# Substitutions in a minibinder against a Haloarculaceae thioredoxin domain-containing protein

The target was a thioredoxin domain-containing protein from Haloarculaceae.

Target sequence: MDTKTEHSVQTVETRDELDDVLATADRVLVMVRTTGCTICKSMEPILDIAAKATDATVVVFNPKHDLDAVEAFDVRSVPTFLLFADGDLIHRRADGFVPAEELIEFTESGSESDV

Starting binder sequence: MRHLTKEEFFDSFGKAVNKFIETLEKIASISEDDPEYDELIQIAKGYFMALISYIRYGYRRFN

The predicted pose of the binder on its target:
Amino acid sequence: MDTKTEHSVQTVETRDELDDVLATADRVLVMVRTTGCTICKSMEPILDIAAKATDATVVVFNPKHDLDAVEAFDVRSVPTFLLFADGDLIHRRADGFVPAEELIEFTESGSESDV
Amino acid sequence: MRHLTKEEFFDSFGKAVNKFIETLEKIASISEDDPEYDELIQIAKGYFMALISYIRYGYRRFN
Repeated sequence: MDTKTEHSVQTVETRDELDDVLATADRVLVMVRTTGCTICKSMEPILDIAAKATDATVVVFNPKHDLDAVEAFDVRSVPTFLLFADGDLIHRRADGFVPAEELIEFTESGSESDV
Repeated sequence: MRHLTKEEFFDSFGKAVNKFIETLEKIASISEDDPEYDELIQIAKGYFMALISYIRYGYRRFN
């Protein structure tokens, strides 16, 4: 089955793959996770709706053993959500489970204030 | 701000409900002594919270 709708969450496997997305997409929501993170698992449906409800590219990134990535994004707990606009990190939150409305608002933050 | 249609929302919501139900069925199929039991309980709890937040978002989005 060919997947013609592109409103889905992307998983990136490496820092280089993440950087490629950040370089090419205008707005990127990144969920940083680890293997076995149950809260991260429960966020999957919420990430799905955020990808459909916003113009952001939604990405899941597990840094695994990449200590440089962990340090670069100051990841102290998972899930950590990072919002990038035009390649720049503009917002971060690490509050555990995030309800759909809050994640969508977070994902669209910074775009409403230019009015 | 997005092009999300009501049809897309309810299709996505239905898939999330199915994940919750599948998790409950797995919990029901294993022993409380199974090492996965506590993890599946936490996942089911998270999916339930996700469904509630989904419905609240959808209500506000389409009403």

All structures and binding outcomes here were predicted by computer rather than measured.

## Design 1: R2->K

R2, in the binder's N-terminal loop, rested against target T54. Changing it to lysine left predicted binding about the same. K2 reached target H7, T54 and D55 and hydrogen-bonded to the backbone of A53 and T54, but these contacts brought no advantage, so the starting sequence remained the working design.

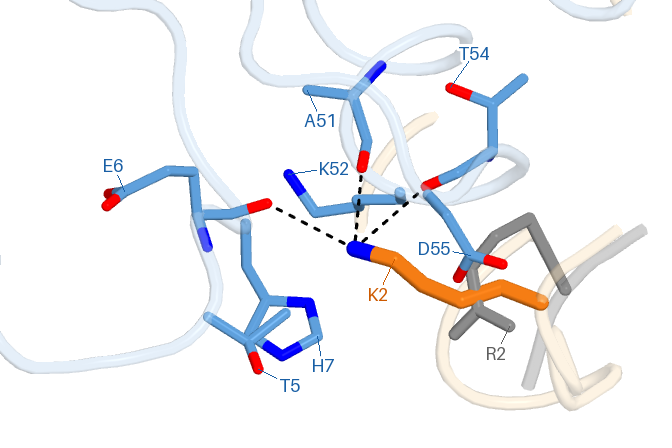
R2->K near target H7, T54 and D55, with the old side chain in gray, the new one in orange and target residues in blue. Only one of the repeated predictions is pictured each time, with dashes for its possible hydrogen bonds; the text goes by what most predictions agree on, which may be fewer bonds.

## Design 2: Y57->N

Y57, on the binder's second helix, lay against target I49, E101 and I104. With asparagine there, predicted binding was far weaker, and the binder could not be placed reliably. A short polar side chain probably could not cover the two target isoleucines as the ring had. Y57 stayed.

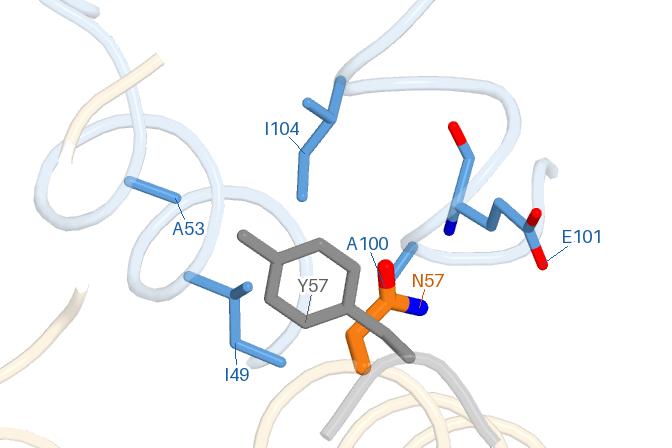
Y57->N with target I49, E101 and I104.

## Design 3: R2->Y and Y47->E

Binder R2 touched target T54, while Y47 on helix 2 lay across target K41, S42 and P45. The predicted effect of the pair was strongly negative, and neither substitution was kept. No dependable binding arrangement emerged. Trading a ring against proline for a carboxylate was a plausible cause, though Y47->E was never tested alone.

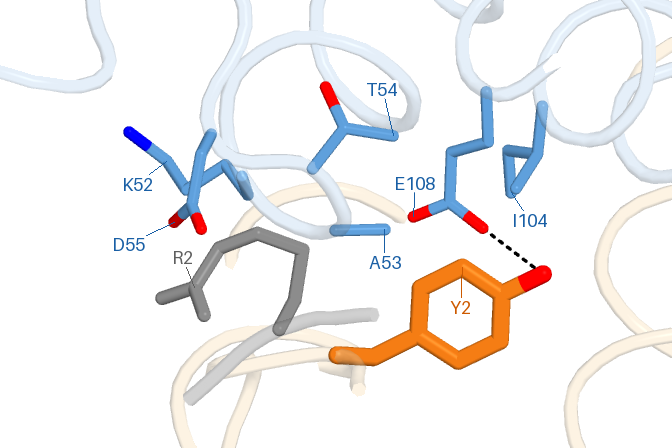
R2->Y with target K52, A53, T54 and D55.

## Design 4: M1->N

The binder's first residue, M1, only grazed target D55 and E108. Asparagine made predicted binding stronger, and M1->N entered the working design. N1 had no persistent target contact in this structure, so the contacts did not explain the gain. A polar residue may simply have suited an exposed chain end.

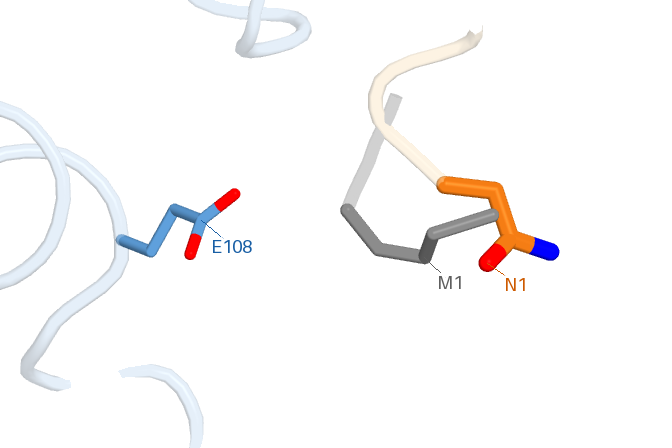
M1->N beside target E108.

## Design 5: M49->V

M49 on binder helix 2 leaned on target F97. Predicted binding became much weaker with valine, so methionine stayed. V49 still met F97, and binder Y57 added a contact with target A100, leaving no obvious missing interaction. Valine is shorter, branched near the backbone and less comfortable in a helix, so it may have fitted the aromatic ring less closely.

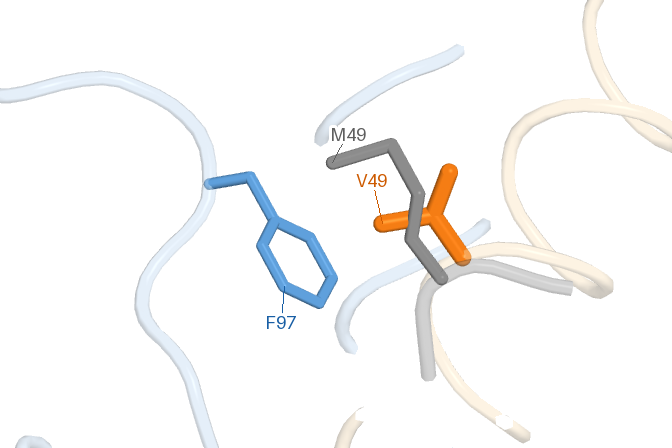
M49->V beside target F97.

## Design 6: E8->L and F9->Y

On binder helix 1, E8 brushed target K52 and F9 brushed target I49. Together the substitutions had a large negative predicted effect and were dropped. The complex had no reliable geometry to inspect. Removing an acid near a lysine could have hurt, as could adding a hydroxyl in hydrophobic surroundings, but their shares could not be separated.

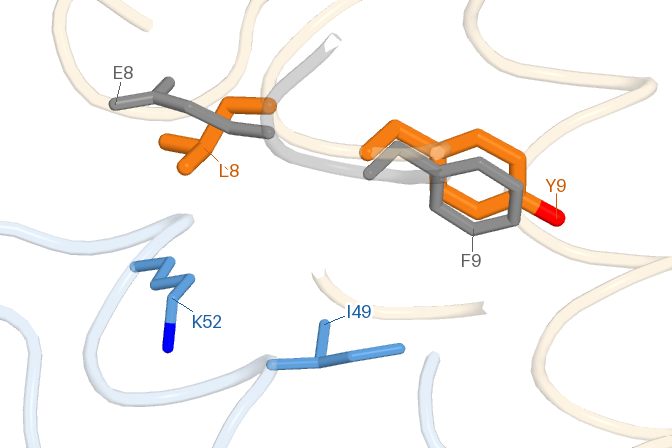
E8->L and F9->Y with target I49 and K52.

## Design 7: R2->K

In the working design carrying N1, binder R2 made only glancing contact with target K52, A53 and T54. The predicted effect of lysine was neutral, and arginine stayed. K2 merely skimmed target D55, suggesting that neither basic side chain contributed much here.

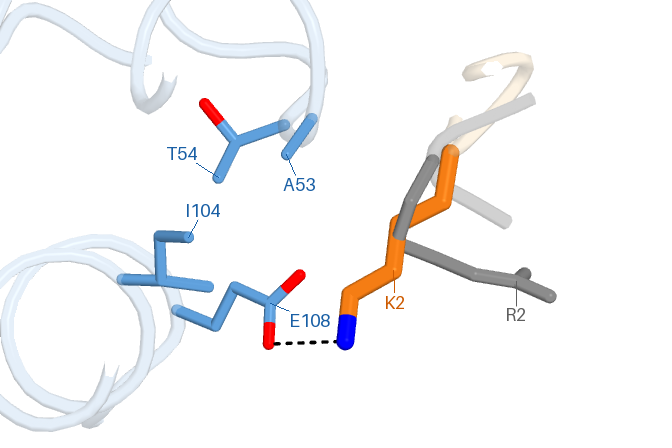
R2->K with target A53, T54, I104 and E108.

## Design 8: H3->K

H3, in the binder's N-terminal loop, lightly touched target D55. Lysine gave weaker predicted binding and was not carried forward. K3 formed no lasting contact with the target. A positive charge near an aspartate did not guarantee a salt bridge, although so faint an original contact hardly explained the loss.

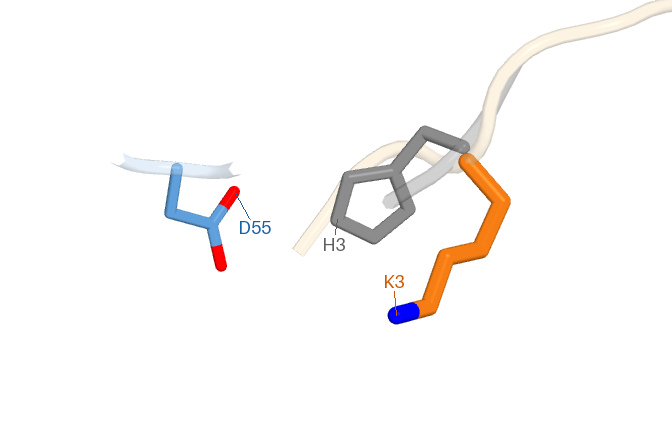
H3->K beside target D55.

## Design 9: G46->A and R56->D

Both positions lay on binder helix 2, with G46 just reaching target S42 and F97, and R56 just reaching target E101. Predicted binding was far weaker, with no trustworthy placement of the binder, and the pair was discarded. Alanine's methyl may have crowded a close approach, or aspartate may have repelled E101. Neither was tested separately.

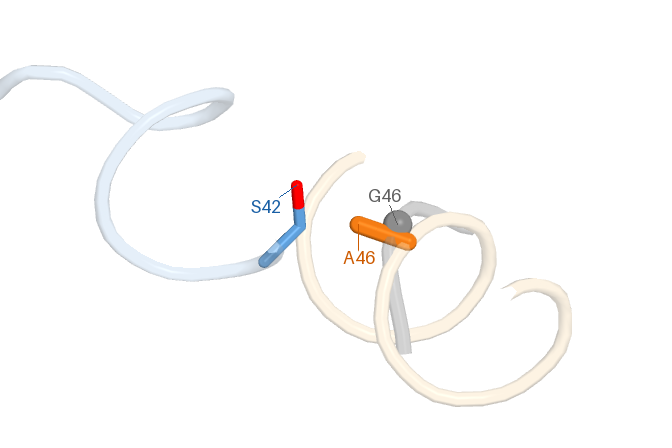
G46->A beside target S42.

## Design 10: R2->Y

Binder R2 sat loosely alongside target K52, A53 and T54. Tyrosine alone made little difference to predicted binding and was not adopted. Y2 found no stable partner on the target. This tolerance pointed toward Y47->E as the damaging substitution in design 3, though that design had still carried M1.

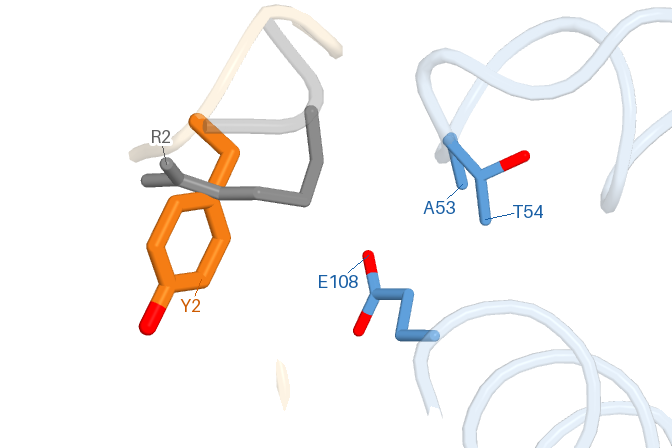
R2->Y with target A53, T54 and E108.

## Design 11: Y54->F

Y54 on binder helix 2 contacted target P45 and I49 and hydrogen-bonded to the P45 backbone. Removing its hydroxyl had a positive predicted effect, and F54 joined the working design.

The ring kept both nonpolar contacts. Binder E8 gained a backbone hydrogen bond to target K52, binder D11 formed a salt bridge with the same lysine, and binder S12 met target I49, while binder A50 lost touch with target P45. The hydroxyl may have cost more to bury than its hydrogen bond repaid, and its removal perhaps let helix 1 settle closer.

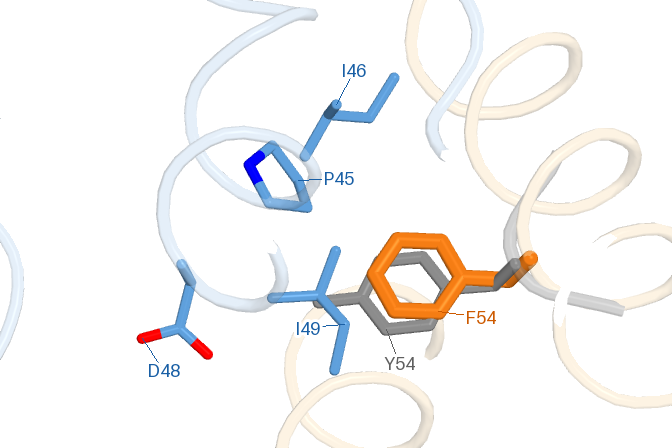
Y54->F with target P45, I46, D48 and I49.

## Design 12: R60->K

R60, near the end of binder helix 2, lay against target E101 and formed a salt bridge with it. Predicted binding was essentially unchanged with lysine, so R60 remained. K60 preserved both interactions, and binder Y57 picked up target A100. Either positive side chain apparently served.

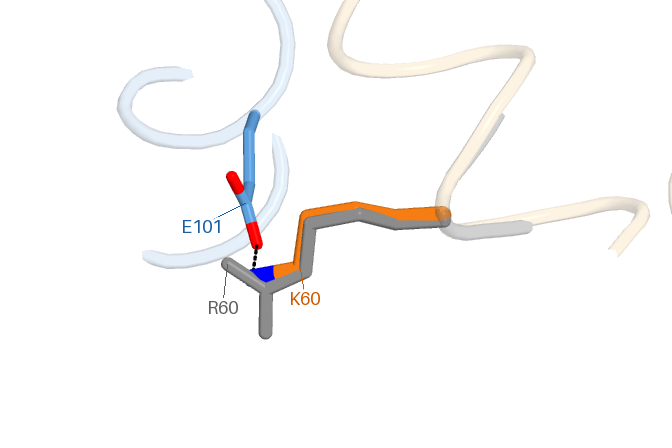
R60->K beside target E101.

## Design 13: S12->N

S12 on binder helix 1 hydrogen-bonded to target D48 and K52 and touched I49. Asparagine weakened predicted binding sharply and was rejected. N12 kept the I49 contact but lost both hydrogen bonds, and the links from binder E8 and D11 to target K52 disappeared too. The larger amide probably could not fit where serine had, disturbing the surrounding polar network.

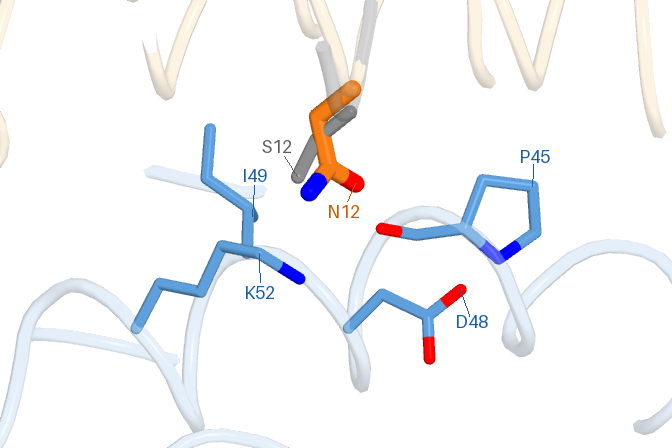
S12->N with target P45, D48, I49 and K52.

## Design 14: K19->G and Y57->L

K19 on binder helix 1 had no consistent target contact, whereas Y57 on helix 2 met target E101 and I104. Predicted binding was stronger, and both substitutions passed into the working design.

G19 also lacked a target partner, and L57 retained the tyrosine's contacts. Binder K15 now lay against target D48 in a salt bridge, and binder E8 pressed against target K52, while binder R60 lost its close packing with target E101. Leucine seemed to supply enough hydrophobic surface, but the gain could not be assigned to either substitution alone.

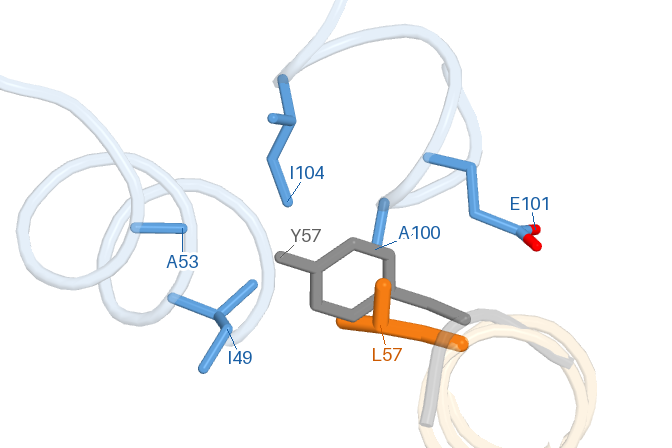
Y57->L with target I49, A100, E101 and I104.

## Design 15: F54->T

Binder F54 covered target P45, I46 and I49. The predicted effect of threonine was negative, so phenylalanine stayed. T54 scarcely reached I46. Binder L57 gained target I49 and A100, binder R61 replaced R60 in the salt bridge to target E101, and binder N1 lost a backbone hydrogen bond to target E108. These shifts apparently could not make up for leaving the hydrophobic patch underfilled.

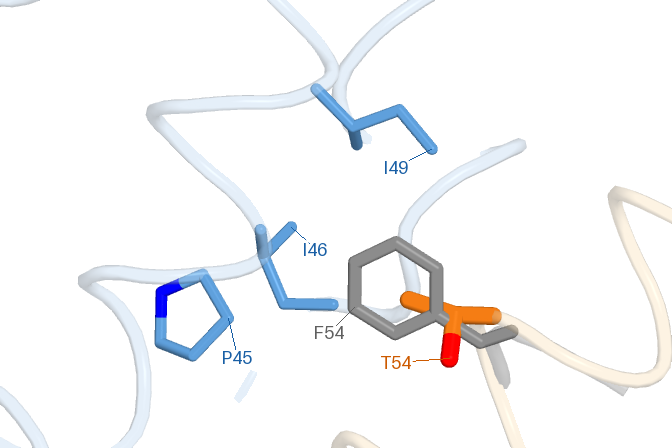
F54->T with target P45, I46 and I49.

## Design 16: I43->Q and L57->K

On binder helix 2, I43 touched target T38, and L57 touched target E101 and I104. Making both polar left predicted binding much weaker, and neither change was retained.

Q43 reached target T38 and K41, while K57 kept E101 but lost I104. Binder Q42 lost target T38 and binder R60 lost its salt bridge, although binder R2 gained target A53. As with Y57->N, poorer coverage of I104 was a likely factor, but I43->Q may also have contributed.

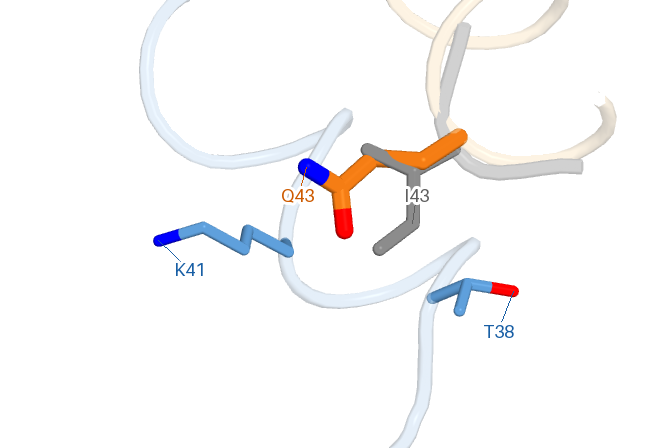
I43->Q with target T38 and K41.

## Design 17: R2->K and E39->H

Binder R2 now touched target H7 and T54, with hydrogen bonds to H7 and the backbone of K52 and A53. E39 on binder helix 2 met target T38. Predicted binding held about level, and the working design stood.

K2 lay along target K52, A53 and T54 without those hydrogen bonds, H39 contacted target G36 and T38, and binder N1 lost its bond to target E108. Contacts at these edges of the interface seemed readily exchangeable.

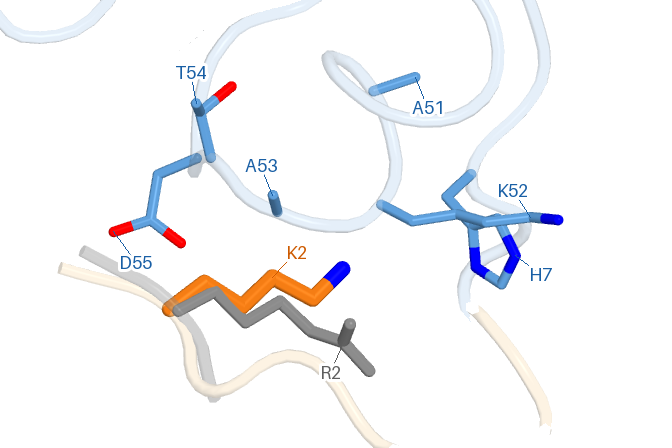
R2->K with target H7, K52, A53 and T54.

## Design 18: R60->K

With L57 in place, binder R60 engaged target E101 through a salt bridge alone. Lysine had no appreciable predicted effect and was not taken up. K60 kept the bridge and added packing against E101, again suggesting that the choice between basic residues mattered little.

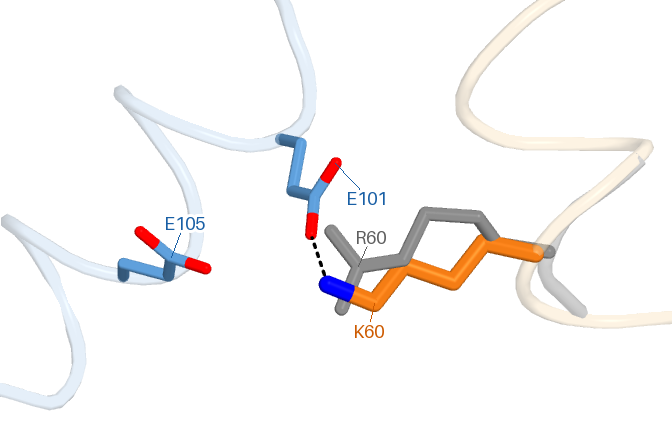
R60->K with target E101 and E105.

## The final design and what this target wanted

The best overall was design 14, carrying M1->N, K19->G, Y54->F and Y57->L. Its predicted binding was far stronger than the starting binder's, and its interface was modelled with confidence.

Final binder sequence: NRHLTKEEFFDSFGKAVNGFIETLEKIASISEDDPEYDELIQIAKGYFMALISFIRLGYRRFN

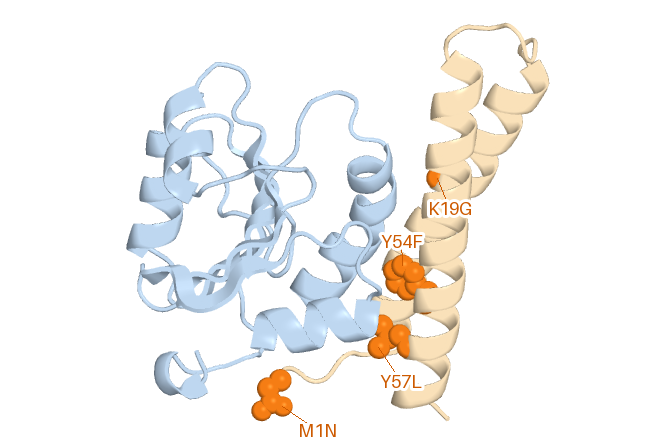
The final complex, with the target in pale blue, the binder in pale orange and side chains that differ from the start as orange spheres.

The predictions favored a largely hydrophobic face on binder helix 2. Position 54 did best with phenylalanine over target P45, I46 and I49, position 49 with methionine rather than valine against target F97, and position 57 with leucine or tyrosine against target I104. Binder Y47 covered target K41, S42 and P45, and indirect evidence supported keeping it. Binder A50 and S53, never varied, completed this face.

Around that core, the predictions favored a small hydrogen-bonding serine at binder position 12, between target D48 and K52. Salt bridges joined binder D11 to target K52 and binder K15 to target D48, and either arginine or lysine at position 60 paired with target E101. At the binder's N-terminus, asparagine was preferred to methionine at position 1 and histidine to lysine at 3, while position 2 was tolerant.

The predictions argued against shrinking binder residues 49 or 54, enlarging S12 to asparagine, or placing a strongly polar residue at 57. They also disfavored E8->L with F9->Y, G46->A with R56->D, and I43->Q with L57->K, each tested only as a pair.